# Design review: a minibinder against Cmr5

The target is the CRISPR type III-B/RAMP module-associated protein Cmr5 from Thermosipho.

Target sequence: MKNLEASINKTSFEIAEYLENENNINKMLGVLSNYGVYALWIFSKKILKDEKNKEFWNKIFNGLEELIISFGILDKNDKGLSEKSFEKLSEDLEKVLFFKDVLEKVLVYSRYHVKAMDKGKNGGE

Starting binder sequence: SDKEEEIKEALKLAKKLGKKGKLSKTEVIGVILVLKDFDFDEDDIKGLSDDDKKLFNAGFKLIKAVKSGDKKAIDKAYDEFLSLD

Predicted complex (target, then binder):
Amino acid sequence: MKNLEASINKTSFEIAEYLENENNINKMLGVLSNYGVYALWIFSKKILKDEKNKEFWNKIFNGLEELIISFGILDKNDKGLSEKSFEKLSEDLEKVLFFKDVLEKVLVYSRYHVKAMDKGKNGGE
Amino acid sequence: SDKEEEIKEALKLAKKLGKKGKLSKTEVIGVILVLKDFDFDEDDIKGLSDDDKKLFNAGFKLIKAVKSGDKKAIDKAYDEFLSLD
């Protein structure tokens, strides 16, 4: 895995630009931190609606692709993350906890990026 | 409907992983709590199979127990949810 921190930073910026909603990022981070990855998967479907939720997880998959492939959680019929991905991931506690930590960093950094974008909008004072 | 199928799949996976110890009690409860916003009740599941009804009703009971704050009710409802085949 090359330069995971750079991948996290790039992914977090893309998510911040796409979502532009600090409140939703805060809610998703709370669910992830308290209830884990699968709870986040379910929760994000409800708060982001179909198209935004699909694109959110596509950005996660694309930005963290090397990590996700190294986990061996995709099968030949998967084009990205799915319910089966989370079932396979749960078979290895170290991998699920590591993925949780990575996702937490992505969401925390995304929140900071959204805050920076808001300050830039207000910087003309 | 697609909504009912999504909730059923999530409940089944949460139960399966909870039984295997791959989700903690808090994580299983968390999944069920985020599912509460799908707004399913006993009337919404009347047309489902008996096994599916048992699954949904165990989920409803657990949500109710969690909202009550009664730890004994939570533990009982949690154990009942995991005990479904």

All structures here are predicted, and every effect on binding is computed from them rather than measured.

## 1. L13A

L13A, in the binder's first helix, is expected to give a stronger binder than the starting design. The leucine lies against target Y38 and E87, and alanine keeps both contacts despite its size. The gains appear nearby: binder L17 and K22 now touch target E91, and K22 also forms a hydrogen bond to its backbone. A smaller side chain may let the end of the helix and the following loop settle closer to the target. This mutant becomes the incumbent, the design on which the next edit is made.

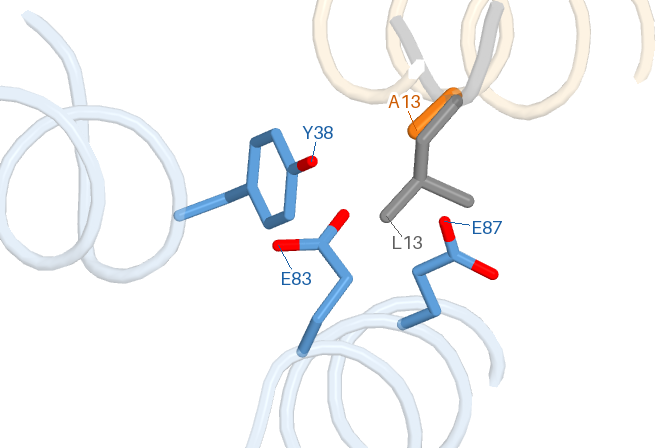
L13A beside target Y38, E83 and E87, with the old side chain in gray, the new one in orange and target residues in blue. Here and below, any dashes link polar atoms that lie close in one sampled model; the text follows the consensus of the predictions, so the two can differ.

## 2. V34W

With V34W, in the binder's second helix, the modelled interface deteriorates sharply. Valine sits against the hydrophobic target residues I42 and F43, whereas the tryptophan mutant cannot be placed reliably on the target. Tryptophan is also hydrophobic, so the likely problem is that its large, rigid ring does not fit the space. The incumbent keeps V34.

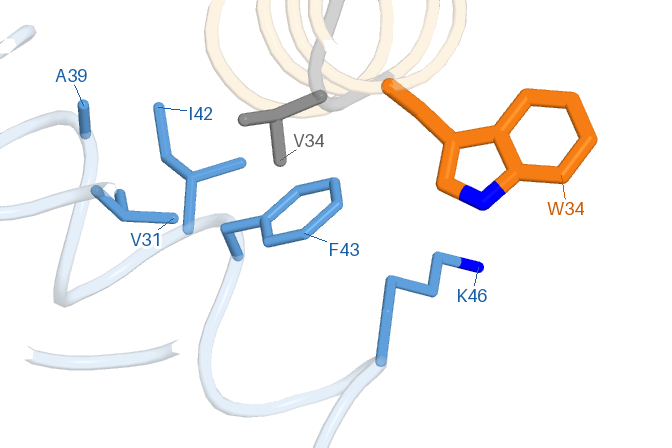
V34W with target V31, A39, I42, F43 and K46.

## 3. F38L

The F38L mutant is expected to be a weaker binder than the incumbent. Binder F38, further along the second helix, rests against target K46. Leucine does too, but binder A13 loses its contact with target E87. A flat ring may cover the hydrocarbon stem of the lysine better than a branched side chain does, and the distant loss suggests a small shift in how the binder sits. The edit is dropped.

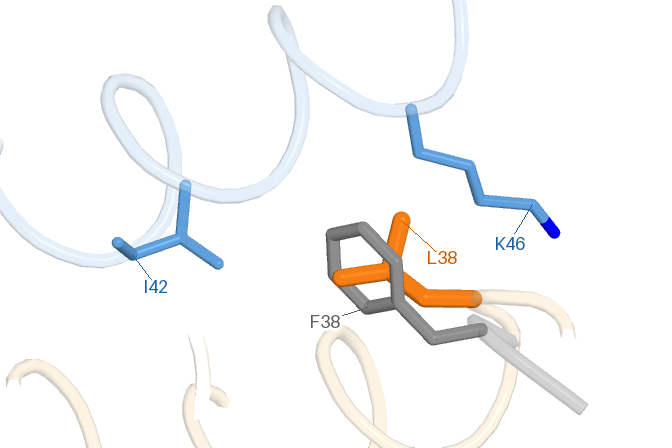
F38L next to target I42 and K46.

## 4. G30A

G30A adds only a methyl group to the second helix, yet the modelled interface deteriorates severely. The glycine just grazes target Y35, and with alanine the prediction offers no dependable bound arrangement. Alanine normally favors a helix more than glycine does, so the probable cause is crowding where the two proteins approach closely. Binder G30 stays.

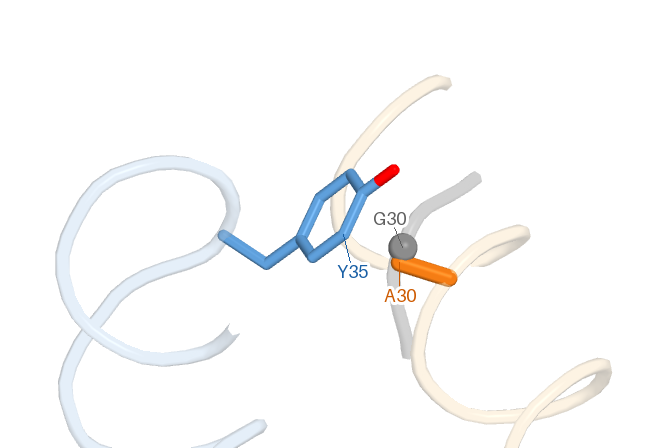
G30A and target Y35.

## 5. F38Q

A much weaker binder is expected from F38Q. The ring that lies along target K46 gives way to a flexible, polar amide, and the binder's position becomes uncertain. Glutamine could in principle accept a hydrogen bond from lysine, but the result suggests that nonpolar surface is more useful here, which also fits the milder penalty for leucine. The incumbent still carries L13A alone.

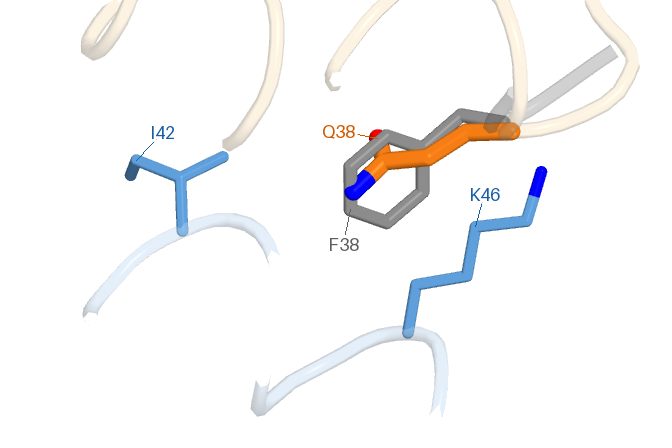
F38Q shown with target I42 and K46.

## 6. A13F

The modelled interface improves with A13F. Alanine reaches target Y38 and E87 from the first helix, and phenylalanine holds on to both while extending to target E83 and F86. Its neighbors adjust: binder K20 moves its salt bridge from target E91 to E87, binder K22 meets target S90, and binder L17 leaves target S90 and E91.

The ring plausibly suits a patch lined by the target's aromatic Y38 and F86. Since alanine outperforms leucine, shape seems to matter more than bulk alone. F13 is carried forward in the new incumbent.

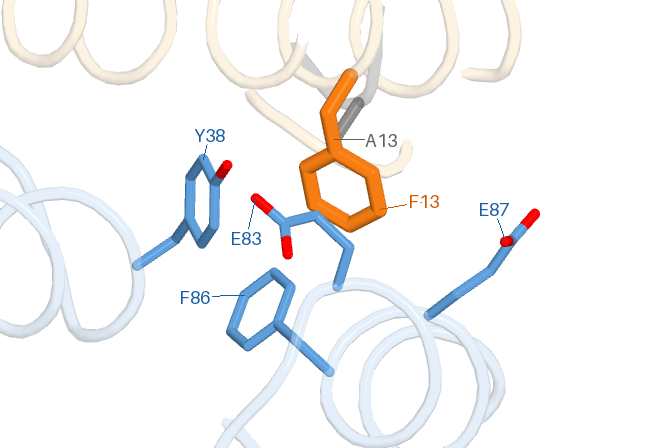
A13F among target Y38, E83, F86 and E87.

## 7. V34Y

V34Y is expected to make a far weaker binder. In the incumbent, binder V34 nestles among target V31, I42 and F43, but tyrosine yields no trustworthy model of the complex. Taken with the tryptophan mutant, this points to a snug hydrophobic site with little room for a large aromatic ring. The valine is retained.

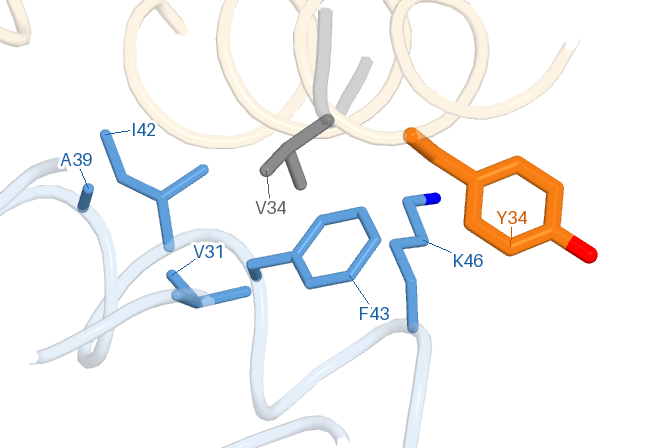
V34Y with target V31, A39, I42, F43 and K46.

## 8. V31T

After V31T, in the binder's second helix, the modelled interface is about as good as before. Valine touches target Y38 and A39, while threonine touches only Y38. Threonine has nearly the same branched shape, with a hydroxyl in place of a methyl, which may preserve the packing that matters most. With no clear gain, the edit is not adopted.

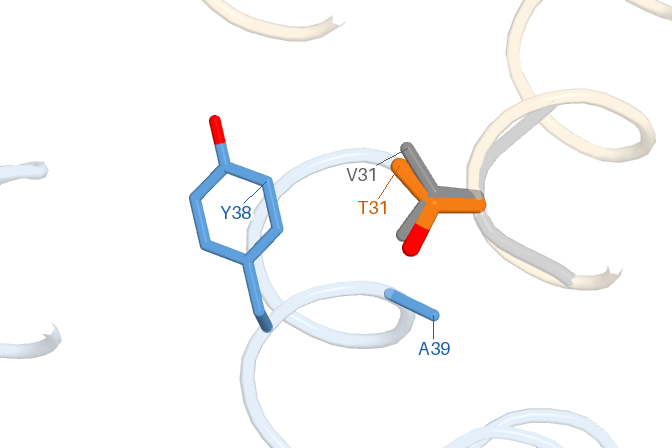
Binder edit V31T beside target Y38 and A39.

## 9. E27Q

The E27Q mutant is expected to bind about as well as the incumbent. Binder E27, early in the second helix, leans on target Y35, whereas glutamine only brushes target Y35 and G36. The edit removes the charge and preserves the length of the side chain, so a negative charge appears unnecessary here. The incumbent keeps E27.

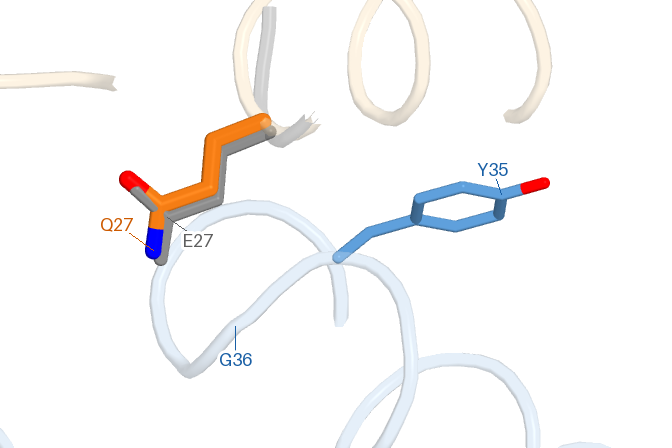
E27Q near target Y35 and G36.

## 10. F38N

F38N causes the modelled interface to deteriorate. Short, polar asparagine hardly reaches target K46, where phenylalanine makes a full contact. This again suggests that the ring supplies useful packing against the lysine. The contacts do not explain why asparagine costs less than glutamine, and the two edits are made on different incumbents. Binder F38 remains.

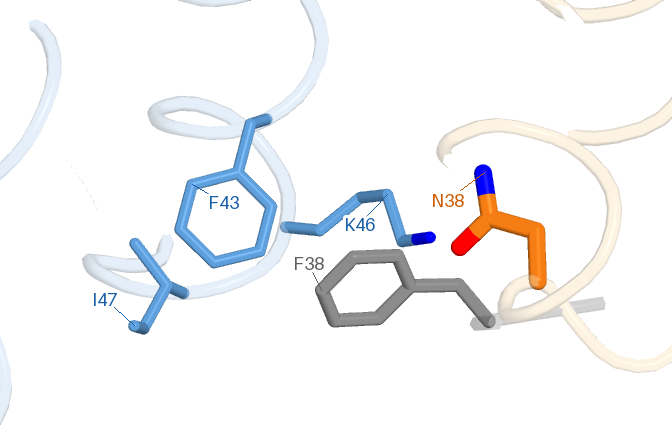
F38N with target F43, K46 and I47.

## 11. L33F

L33F, in the second helix, is expected to give a weaker binder. Leucine and phenylalanine both make only glancing contact with target Y35, so the larger ring adds no real packing against the target. The contacts leave the decline unexplained, and the edit is set aside.

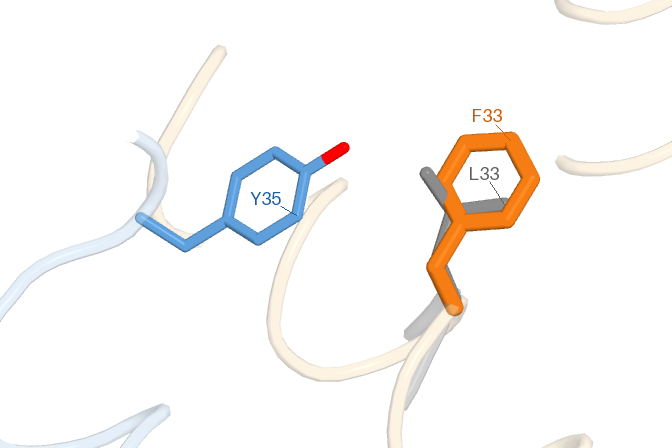
L33F alongside target Y35.

## 12. F13H

With F13H, the modelled interface deteriorates greatly. Histidine still lies against target Y38 and E87 and even forms hydrogen bonds to both, but it no longer reaches target E83 or F86. Binder K20 also loses its salt bridge to target E87, while binder K22 picks up a contact with target E91.

Polar groups must shed water to pair at an interface, so the new hydrogen bonds may bring too little to offset the lost packing and salt bridge. F13 stays in the incumbent.

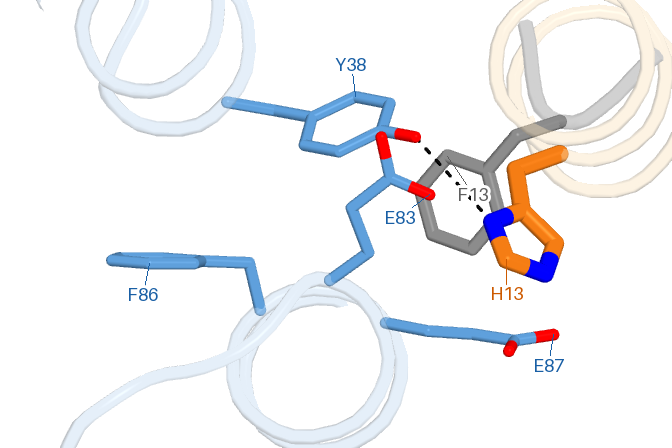
F13H among target Y38, E83, F86 and E87.

## 13. L35E

The L35E mutant is expected to be a much weaker binder. Binder L35, in the second helix, makes a hydrophobic contact with target I42, and with glutamate there is no convincing placement of the binder. A likely reason is the cost of pressing a charged carboxylate against an isoleucine, which offers it no polar partner. The leucine is kept.

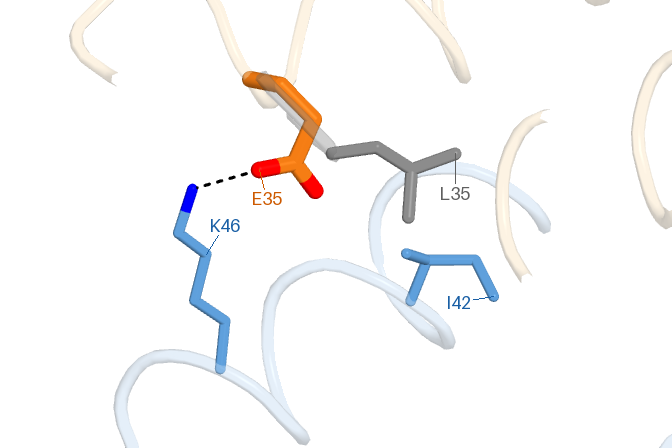
L35E next to target I42 and K46.

## 14. T26S

T26S leaves the quality of the modelled interface essentially unchanged. Threonine, near the start of the second helix, rests on target Y35, while serine only skims target N34 and Y35. Binder L33 meanwhile comes into fuller contact with target Y35, which may make up for the missing methyl group. The incumbent continues with T26.

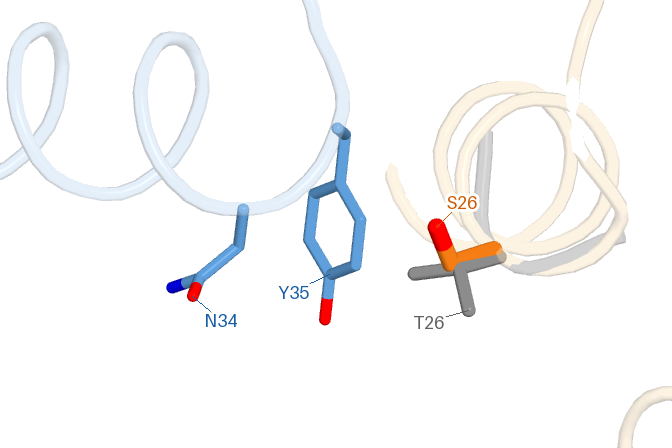
T26S with target N34 and Y35.

## 15. E27D

E27D is expected to produce a far weaker binder. Glutamate lies against target Y35, whereas aspartate, shorter by a methylene group, has only marginal contact with target N34, Y35 and G36. Since glutamine is tolerated, length appears to matter more than retaining the charge. Glutamine also loosens the Y35 contact, however, so lost packing cannot be the whole explanation. Aspartate's poorer fit to a helix, or a charge held closer to the backbone, may contribute. The edit is discarded.

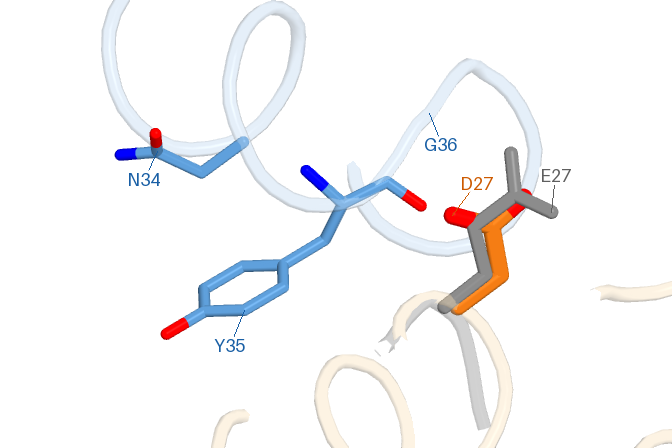
E27D near target N34, Y35 and G36.

## 16. K22L

The modelled interface holds roughly steady with K22L, in the loop between the binder's first and second helices. Lysine touches target S90, and leucine touches both S90 and E91. The added contact brings no evident benefit, perhaps because these polar residues give a hydrophobic side chain little to bury. The incumbent retains K22.

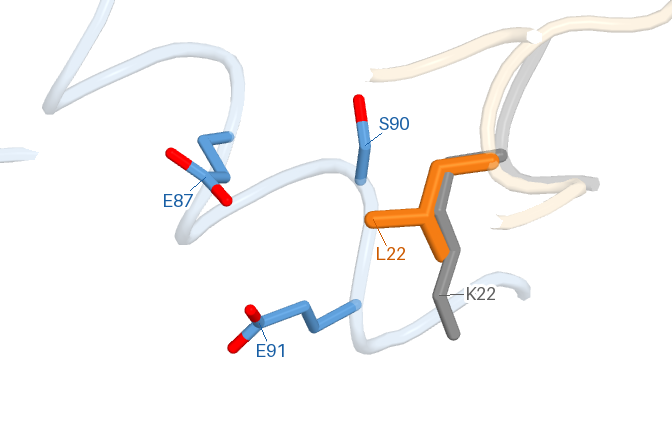
K22L beside target E87, S90 and E91.

## 17. L17M

L17M, in the first helix, is expected to give a stronger binder. In the incumbent, leucine contacts target F86 and E87, while methionine contacts only E87, so the contacts do not account for the gain. One possibility is that an unbranched, flexible side chain fits more easily next to binder F13, a helical turn away. The edit is kept.

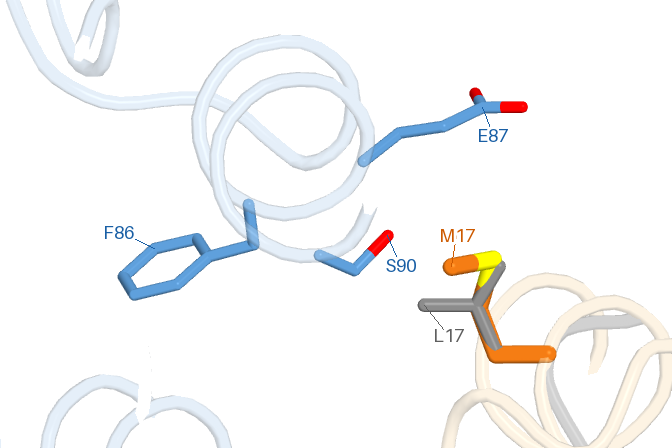
L17M with target F86, E87 and S90.

## The final design and what Cmr5 asks of a binder

The best design overall is L13F+L17M relative to the start, with position 13 reached by way of alanine. It is expected to be a much stronger binder than the starting design, and its interface is predicted with confidence.

Final binder sequence: SDKEEEIKEALKFAKKMGKKGKLSKTEVIGVILVLKDFDFDEDDIKGLSDDDKKLFNAGFKLIKAVKSGDKKAIDKAYDEFLSLD

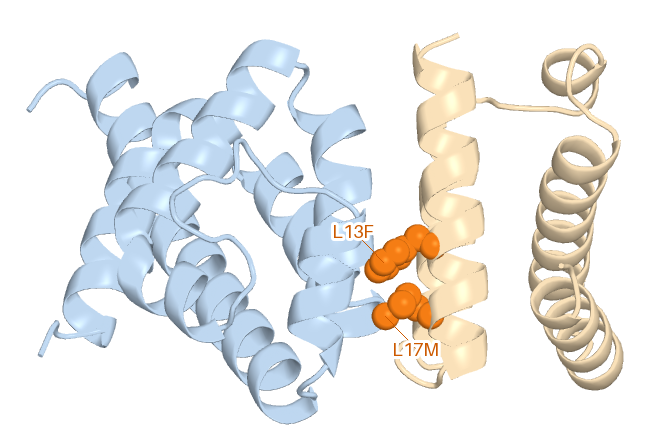
The whole final complex, with the target in pale blue, the binder in pale orange and the side chains that differ from the start as orange spheres.

On the binder's first helix, the predictions favor a nonpolar aromatic ring at position 13, where phenylalanine spans target Y38, E83, F86 and E87. With that ring present, they prefer methionine to leucine at position 17. Binder K16 and K20 form salt bridges to target E87, although no mutant tests their contribution directly.

On the second helix, the predictions favor a close fit to the target surface running from Y35 to K46. That means glycine at binder position 30, a compact valine at 34 against target V31, I42 and F43, a hydrophobic leucine at 35 against target I42, and phenylalanine at 38 along target K46. Binder position 27 does well with the length of glutamate or glutamine. There is some freedom at binder positions 22, 26 and 31, where leucine, serine and threonine, respectively, are each tolerated without clear benefit.

The predictions argue against adding bulk at binder positions 30, 33 and 34, shortening position 27 to aspartate, placing a negative charge at 35, or giving up the ring at 38. They also disfavor trading the broad packing of binder F13 for histidine, even though it brings new hydrogen bonds.